User: The target is a protein annotated as a Bacillus transposase protein, from Streptococcus, and this sequence may be just one domain of it. The binder is an 85-residue minibinder.

Target sequence: MGVTYSAAESKALIQAMTNNIQIANEITDRLSSGCDHLIASLDSGELQGAAYTAGKGLFTAIIIPSIKKLQAAIDAIQVELTTYSKGRCSDFQIRNPGS

Starting design: MLKKLAKAMIKLHEVLKKFRKEFEKSVSKFKDALSKSGDPGARKAIAALKDLQEEYNKLWKKFSRDFAKTIELIKKASEEEESSQ

The two are predicted to dock like this:
Amino acid sequence: MGVTYSAAESKALIQAMTNNIQIANEITDRLSSGCDHLIASLDSGELQGAAYTAGKGLFTAIIIPSIKKLQAAIDAIQVELTTYSKGRCSDFQIRNPGS
Amino acid sequence: MLKKLAKAMIKLHEVLKKFRKEFEKSVSKFKDALSKSGDPGARKAIAALKDLQEEYNKLWKKFSRDFAKTIELIKKASEEEESSQ
């Protein structure tokens, strides 16, 4: 039981980190989809002129680059979590094809 | 090892907080411009912005709650790692 105490904490931590990464990925996916839908609404031809230009400019200049920064931070933590998981579960190196 | 992981989590949280500030600012400016436009498409765009804000706010709350749990687990794991030295 004492030996598995450290393993149990590592498993719980890996799971908690995985959950956070999943939520962060969901945030970026939903934001990207929402931005695409918003831009489709702007491009439908019902919104024109200054409001169209201002809105599209704000999203392309500020929001979309910020989503890319968020994706980069998620990718970085995914790398660190993978490294940590490998250090805890070296026997888990048997790989599934295609995953 | 755990310190790198903790730094990465804190970095992700900081990026999300900065994004939230920029997002709220940009959405507010865009809603204001849409409200003044009078264009038929403004209502669709306002609805899409509202949906995006609501979706983001839900996910942010979920993330913030789970992040607090993760920090507690990192603290416990850090204490365990120090004890094994």

What is the site like?

Model: It is mostly helical, with hydrophobic target residues such as M17, I27, L38, F59 and I77 bordered by charged ones such as R30 and E80. The binder lies along it as two helices joined by a loop. Every structure and binding effect discussed here is computed rather than measured. Each variant is compared with the best design so far, and only improvements are carried forward.

User: Is binding to the target preserved, improved, or reduced following S26A?

Model: Preserved, the predictions say. In the binder's first helix, serine rests against the target's I63. Alanine keeps that contact and adds L58, so the hydroxyl seems dispensable beside these nonpolar residues.

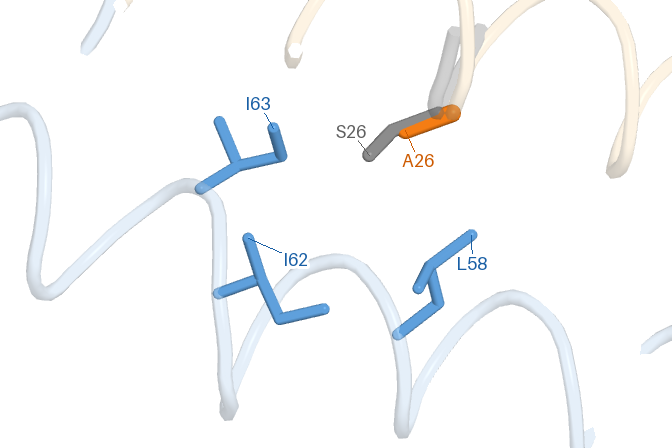
Binder mutation S26A beside target L58, I62 and I63, with the old side chain gray, the new one orange and the target's residues blue. In every panel, a dashed line is a polar contact in that particular model; the discussion ignores those that don't recur across predictions.

User: Would you keep the M9V variant or drop it?

Model: Either way; predicted binding doesn't shift. Methionine reaches from the first helix to the target's M17, N20 and I77. The shorter valine meets only M17, at no evident cost.

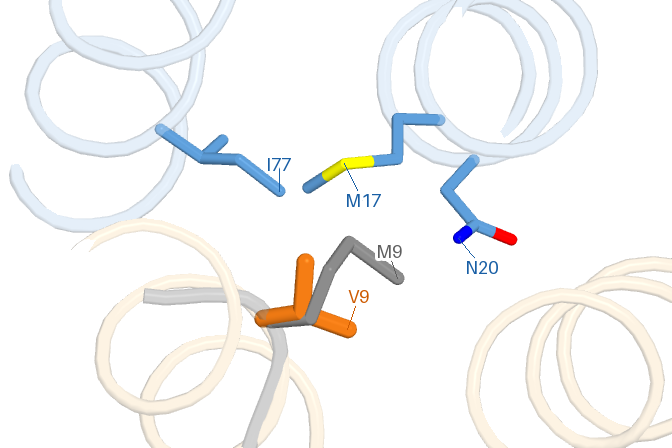
M9V with target M17, N20 and I77.

User: Does F63Y retain, exceed, or fall short of the binding of the best design so far?

Model: It is predicted to retain it. This second-helix ring stays against the target's N20 and trades I23 for I27, while binder K62 gains a salt bridge to target E26. The added hydroxyl appears tolerated at this partly polar spot.

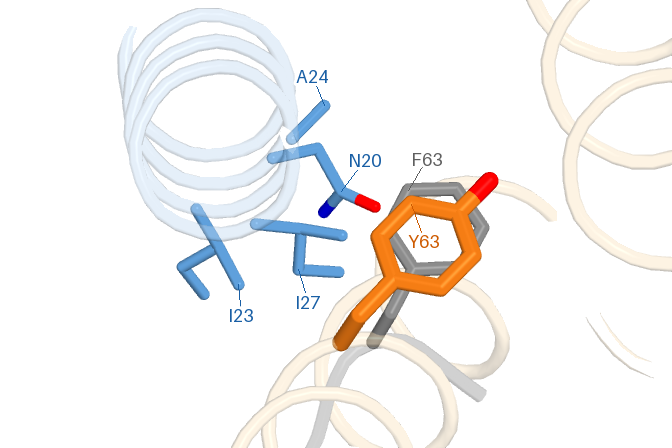
F63Y with target N20, I23, A24 and I27.

User: Is binding enhanced by L59V?

Model: No, predicted binding is diminished. Leucine, in the second helix, nestles against the target's E26, I27 and R30. The valine variant yields no reliable placement on the target, so its contacts can't be read. Valine's shorter reach and weaker preference for helices are possible causes.

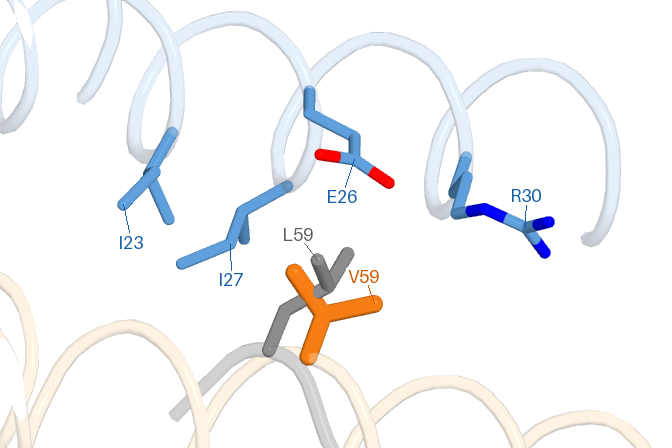
L59V with target I23, E26, I27 and R30.

User: Does F30L preserve, improve, or reduce binding?

Model: It preserves it in the model. Phenylalanine, in the first helix, covers the target's L38, L42, G55 and F59. Leucine keeps only G55 and F59, suggesting that a smaller hydrophobic group is enough.

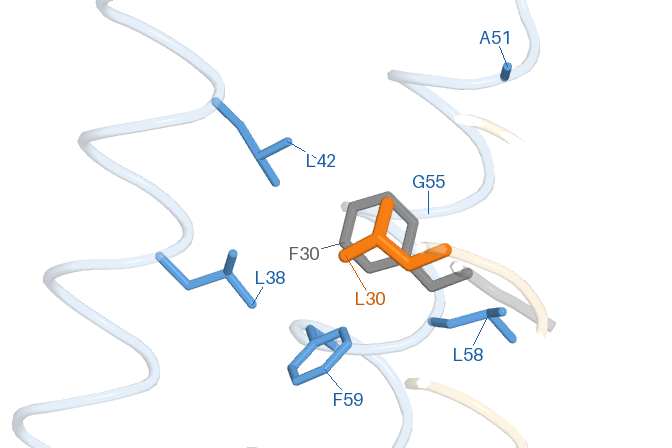
F30L with target L38, L42, A51, G55, L58 and F59.

User: Would you keep E80D or drop it?

Model: Either way; computed binding holds steady. Near the binder's C-terminus, glutamate touches the target's Y5 and sits close to the like-charged E9. Aspartate leaves Y5 and touches E9, so the charge mismatch remains.

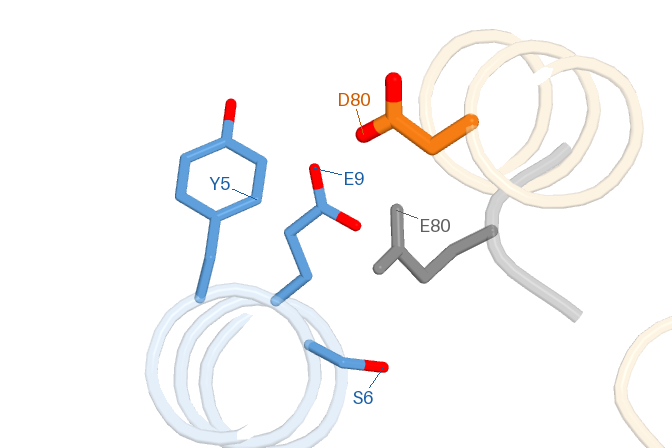
Binder E80D with target Y5, S6 and E9.

User: Does V15G retain, exceed, or fall short of the best design so far?

Model: It exceeds it in predicted binding, so V15G is carried forward. Valine, in the first helix, lies against the target's L70 and A73, whereas glycine only grazes L70. Elsewhere, binder K4 gains a salt bridge to target E80 and binder L2 meets target L13, while binder L12 loses target A73 and binder I74 loses target L13. Removing the side chain may let the helix settle differently, since the local contacts alone don't explain the gain.

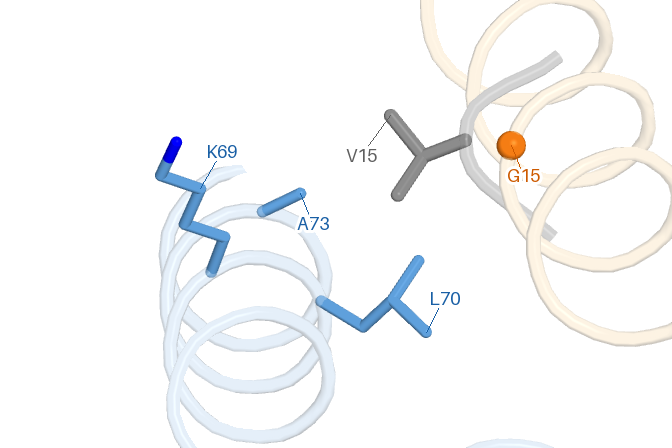
V15G with target K69, L70 and A73.

User: Is binding enhanced by L59F?

Model: No, it is diminished in the prediction. Phenylalanine touches the target's E26, I27 and R30 just as leucine does, so the contacts don't account for the loss. With valine also faring worse, the position may need leucine's particular size and shape.

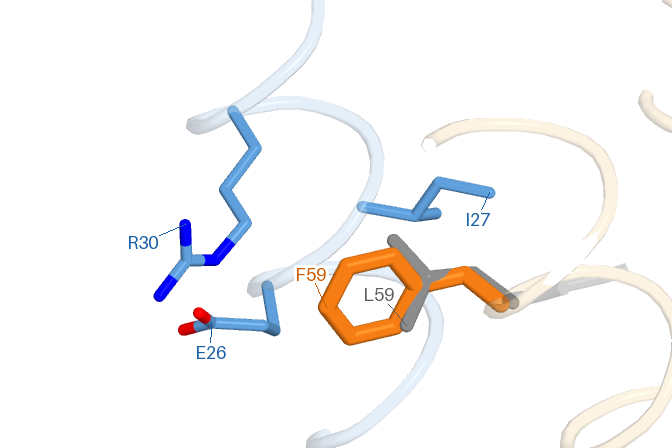
L59F with target E26, I27 and R30.

User: Is binding preserved, improved, or reduced following E22W?

Model: Preserved, as modelled. Glutamate in the first helix touches the target's I62, and tryptophan spreads across L58, I62 and I63. However, binder F19 and F23 both lose target L31, and F19 also loses I63. The large ring may gain surface at its neighbours' expense.

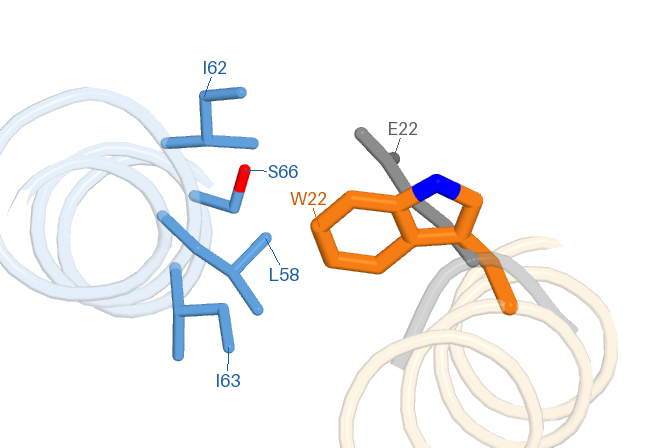
E22W with target L58, I62, I63 and S66.

User: Would you keep D39S or drop it?

Model: Either way; expected binding is unchanged. Aspartate, in the binder's loop, leans on the target's L47, which serine only brushes. That contact seems to contribute little.

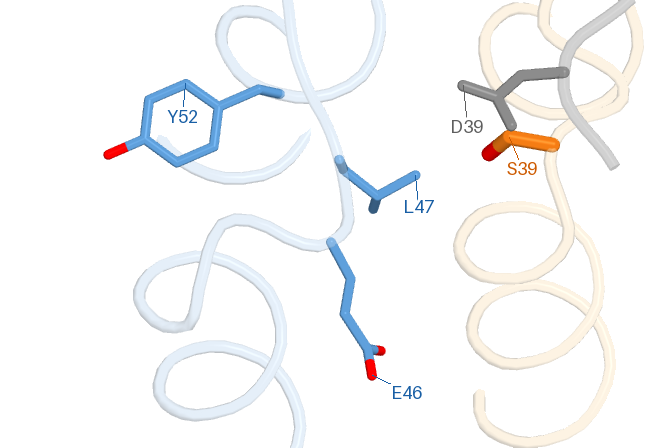
D39S with target E46, L47 and Y52.

User: Does T70V retain, exceed, or fall short of the best design so far?

Model: It retains its predicted binding. Threonine, in the second helix, touches the target's M17 and hydrogen-bonds to N20 and the backbone of A16. The similarly shaped valine can't make those bonds but fits against the same residues, and the backbone of binder F63 picks up a bond to N20. Shape may matter more here than the hydroxyl.

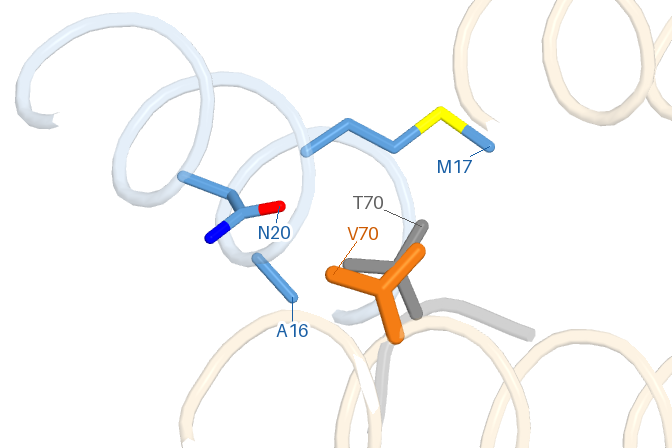
T70V with target A16, M17 and N20.

User: Is binding enhanced by T70Q?

Model: No, modelled binding is diminished. Glutamine touches the target's A16 and N20 but loses M17 and threonine's hydrogen bonds, and binder F63 also loses N20. Since valine manages without those bonds, the likelier problem is a long, flexible side chain where a compact one fits.

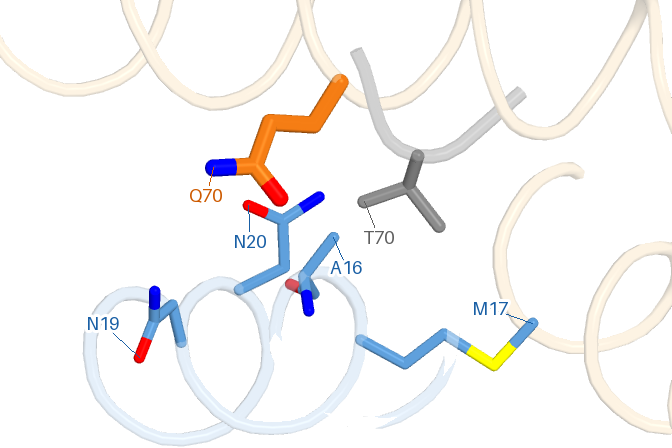
T70Q with target A16, M17, N19 and N20.

User: Does A48I preserve, improve, or reduce binding?

Model: It improves predicted binding, and A48I joins V15G in the best design so far. Alanine, early in the second helix, scarcely reaches the target's L38. Isoleucine sits against both H37 and L38, probably burying surface that alanine leaves uncovered.

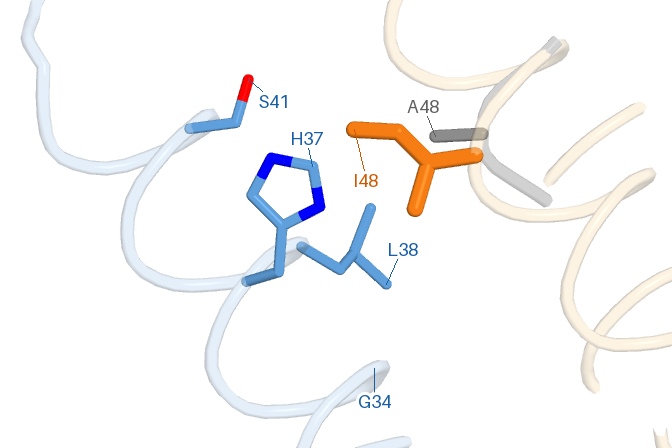
A48I with target G34, H37, L38 and S41.

User: Would you keep E81Q or drop it?

Model: Either way; binding isn't predicted to move. Neither side chain makes a lasting target contact in this comparison, so the charge near the binder's C-terminus seems unimportant. Elsewhere, binder F67 gains target N20, and binder K4 loses its salt bridge to target E80.

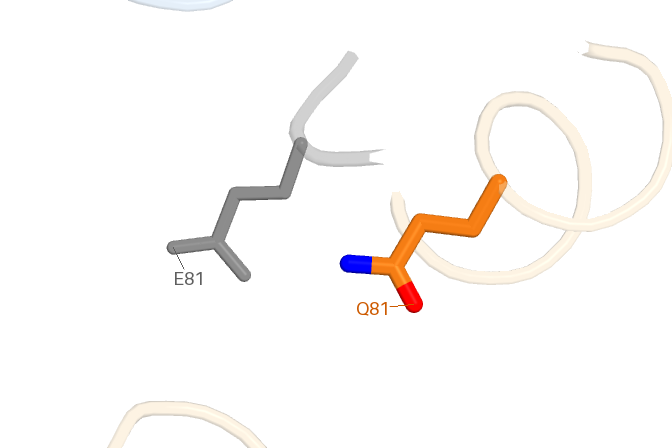
E81Q with the old binder laid onto the new pose and no target residue close enough to be drawn.

User: Does L5E retain, exceed, or fall short of the best design so far?

Model: It is predicted to exceed it, so L5E is carried forward with V15G and A48I. Leucine, early in the first helix, contacts the target's M17, E80, L81 and Y84. Glutamate keeps M17 and L81 but puts a like charge near E80, which would normally be unfavorable. Meanwhile, binder L2 gains target S10, I14 and M17. The benefit may come from this repacking of the N-terminus more than from the charge itself.

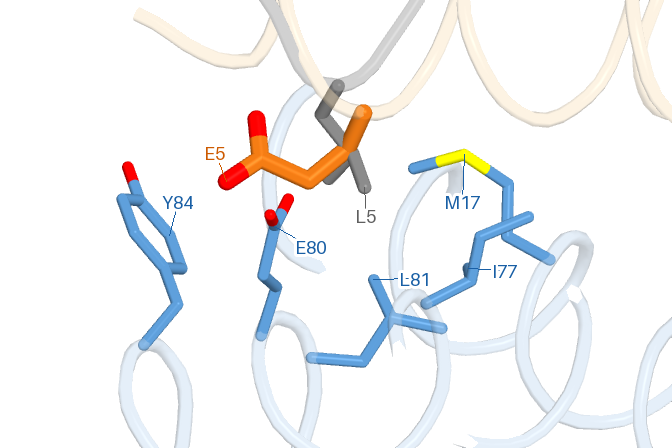
L5E with target M17, I77, E80, L81 and Y84.

User: Is binding enhanced by A45P?

Model: No, it is essentially unaltered in the prediction. Alanine skims the target's L38, L42 and L47, while proline settles against L42. Binder D39 loses a hydrogen bond to target Y52 but gains contact with L47. Proline is often tolerated near the start of a helix, which is where this one sits.

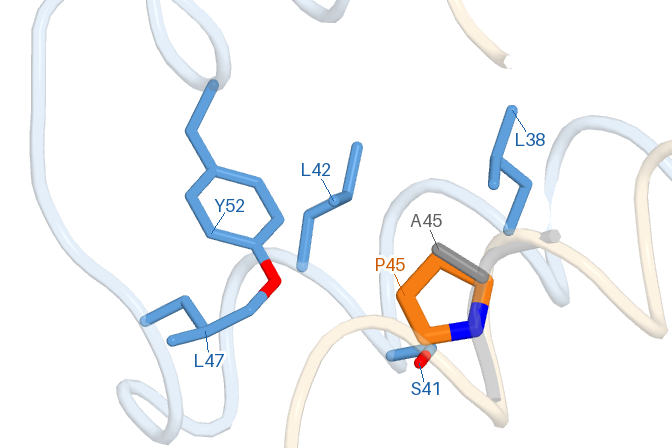
A45P with target L38, S41, L42, L47 and Y52.

User: On the design carrying L5E/V15G/A48I, is binding preserved, improved, or reduced following L59V?

Model: Greatly reduced, by prediction. Valine keeps the target's E26 and I27 but loses leucine's contact with R30. Elsewhere, some contacts form and others break, including binder F23 with target I63 and the bond from binder D39 to target Y52. Valine may be too short to fill the space, though phenylalanine's result suggests that reaching R30 is not sufficient.

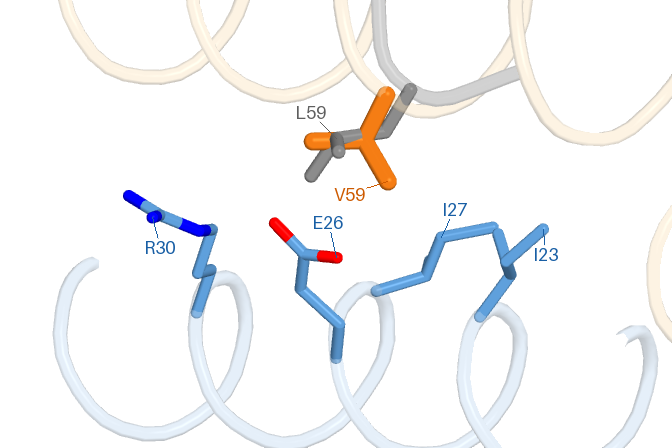
L59V in the L5E/V15G/A48I design, with target I23, E26, I27 and R30.

User: Which design is best overall?

Model: L5E/V15G/A48I, which is predicted to bind far better than the starting design and has a confidently modelled interface.

Final design: MLKKEAKAMIKLHEGLKKFRKEFEKSVSKFKDALSKSGDPGARKAIAILKDLQEEYNKLWKKFSRDFAKTIELIKKASEEEESSQ

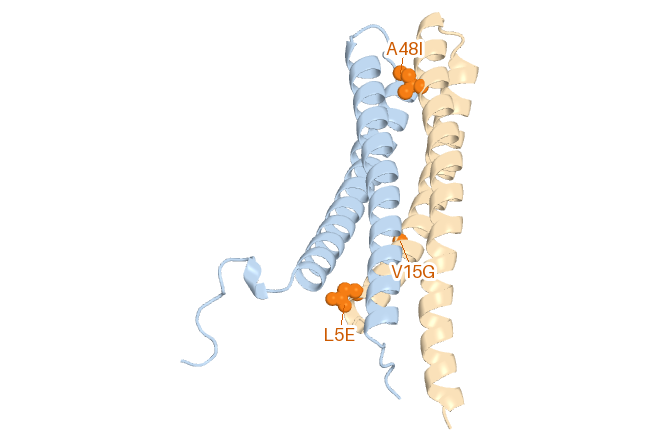
The whole final complex, with the target pale blue, the binder pale orange and the side chains that differ from the start as orange spheres.

User: What does this target want from a binder?

Model: The predictions favor a long, mostly hydrophobic face. On the first helix, binder L2 and M9 meet the target around M17, L12 meets I74 and I77, F19 and F23 cover L31 and I63, and F30 meets F59. On the second, binder L49, L52, Y56 and F63 line the stretch from target L38 back to N20. At the edges, binder K4 and E55 form salt bridges with target E80 and R30. Most of these positions are never varied, so their importance is inferred from contacts.

Among the binder positions tested, the predictions favor leucine at 59, isoleucine at 48 against target H37 and L38, and a compact threonine or valine at 70. They also favor glycine at 15 and glutamate at 5, though those gains may be indirect and specific to this binder. Positions 9, 22, 26, 30, 39, 45, 63, 80 and 81 tolerate the mutations tried, without benefit. The changes to avoid, as modelled, are valine or phenylalanine at 59 and glutamine at 70.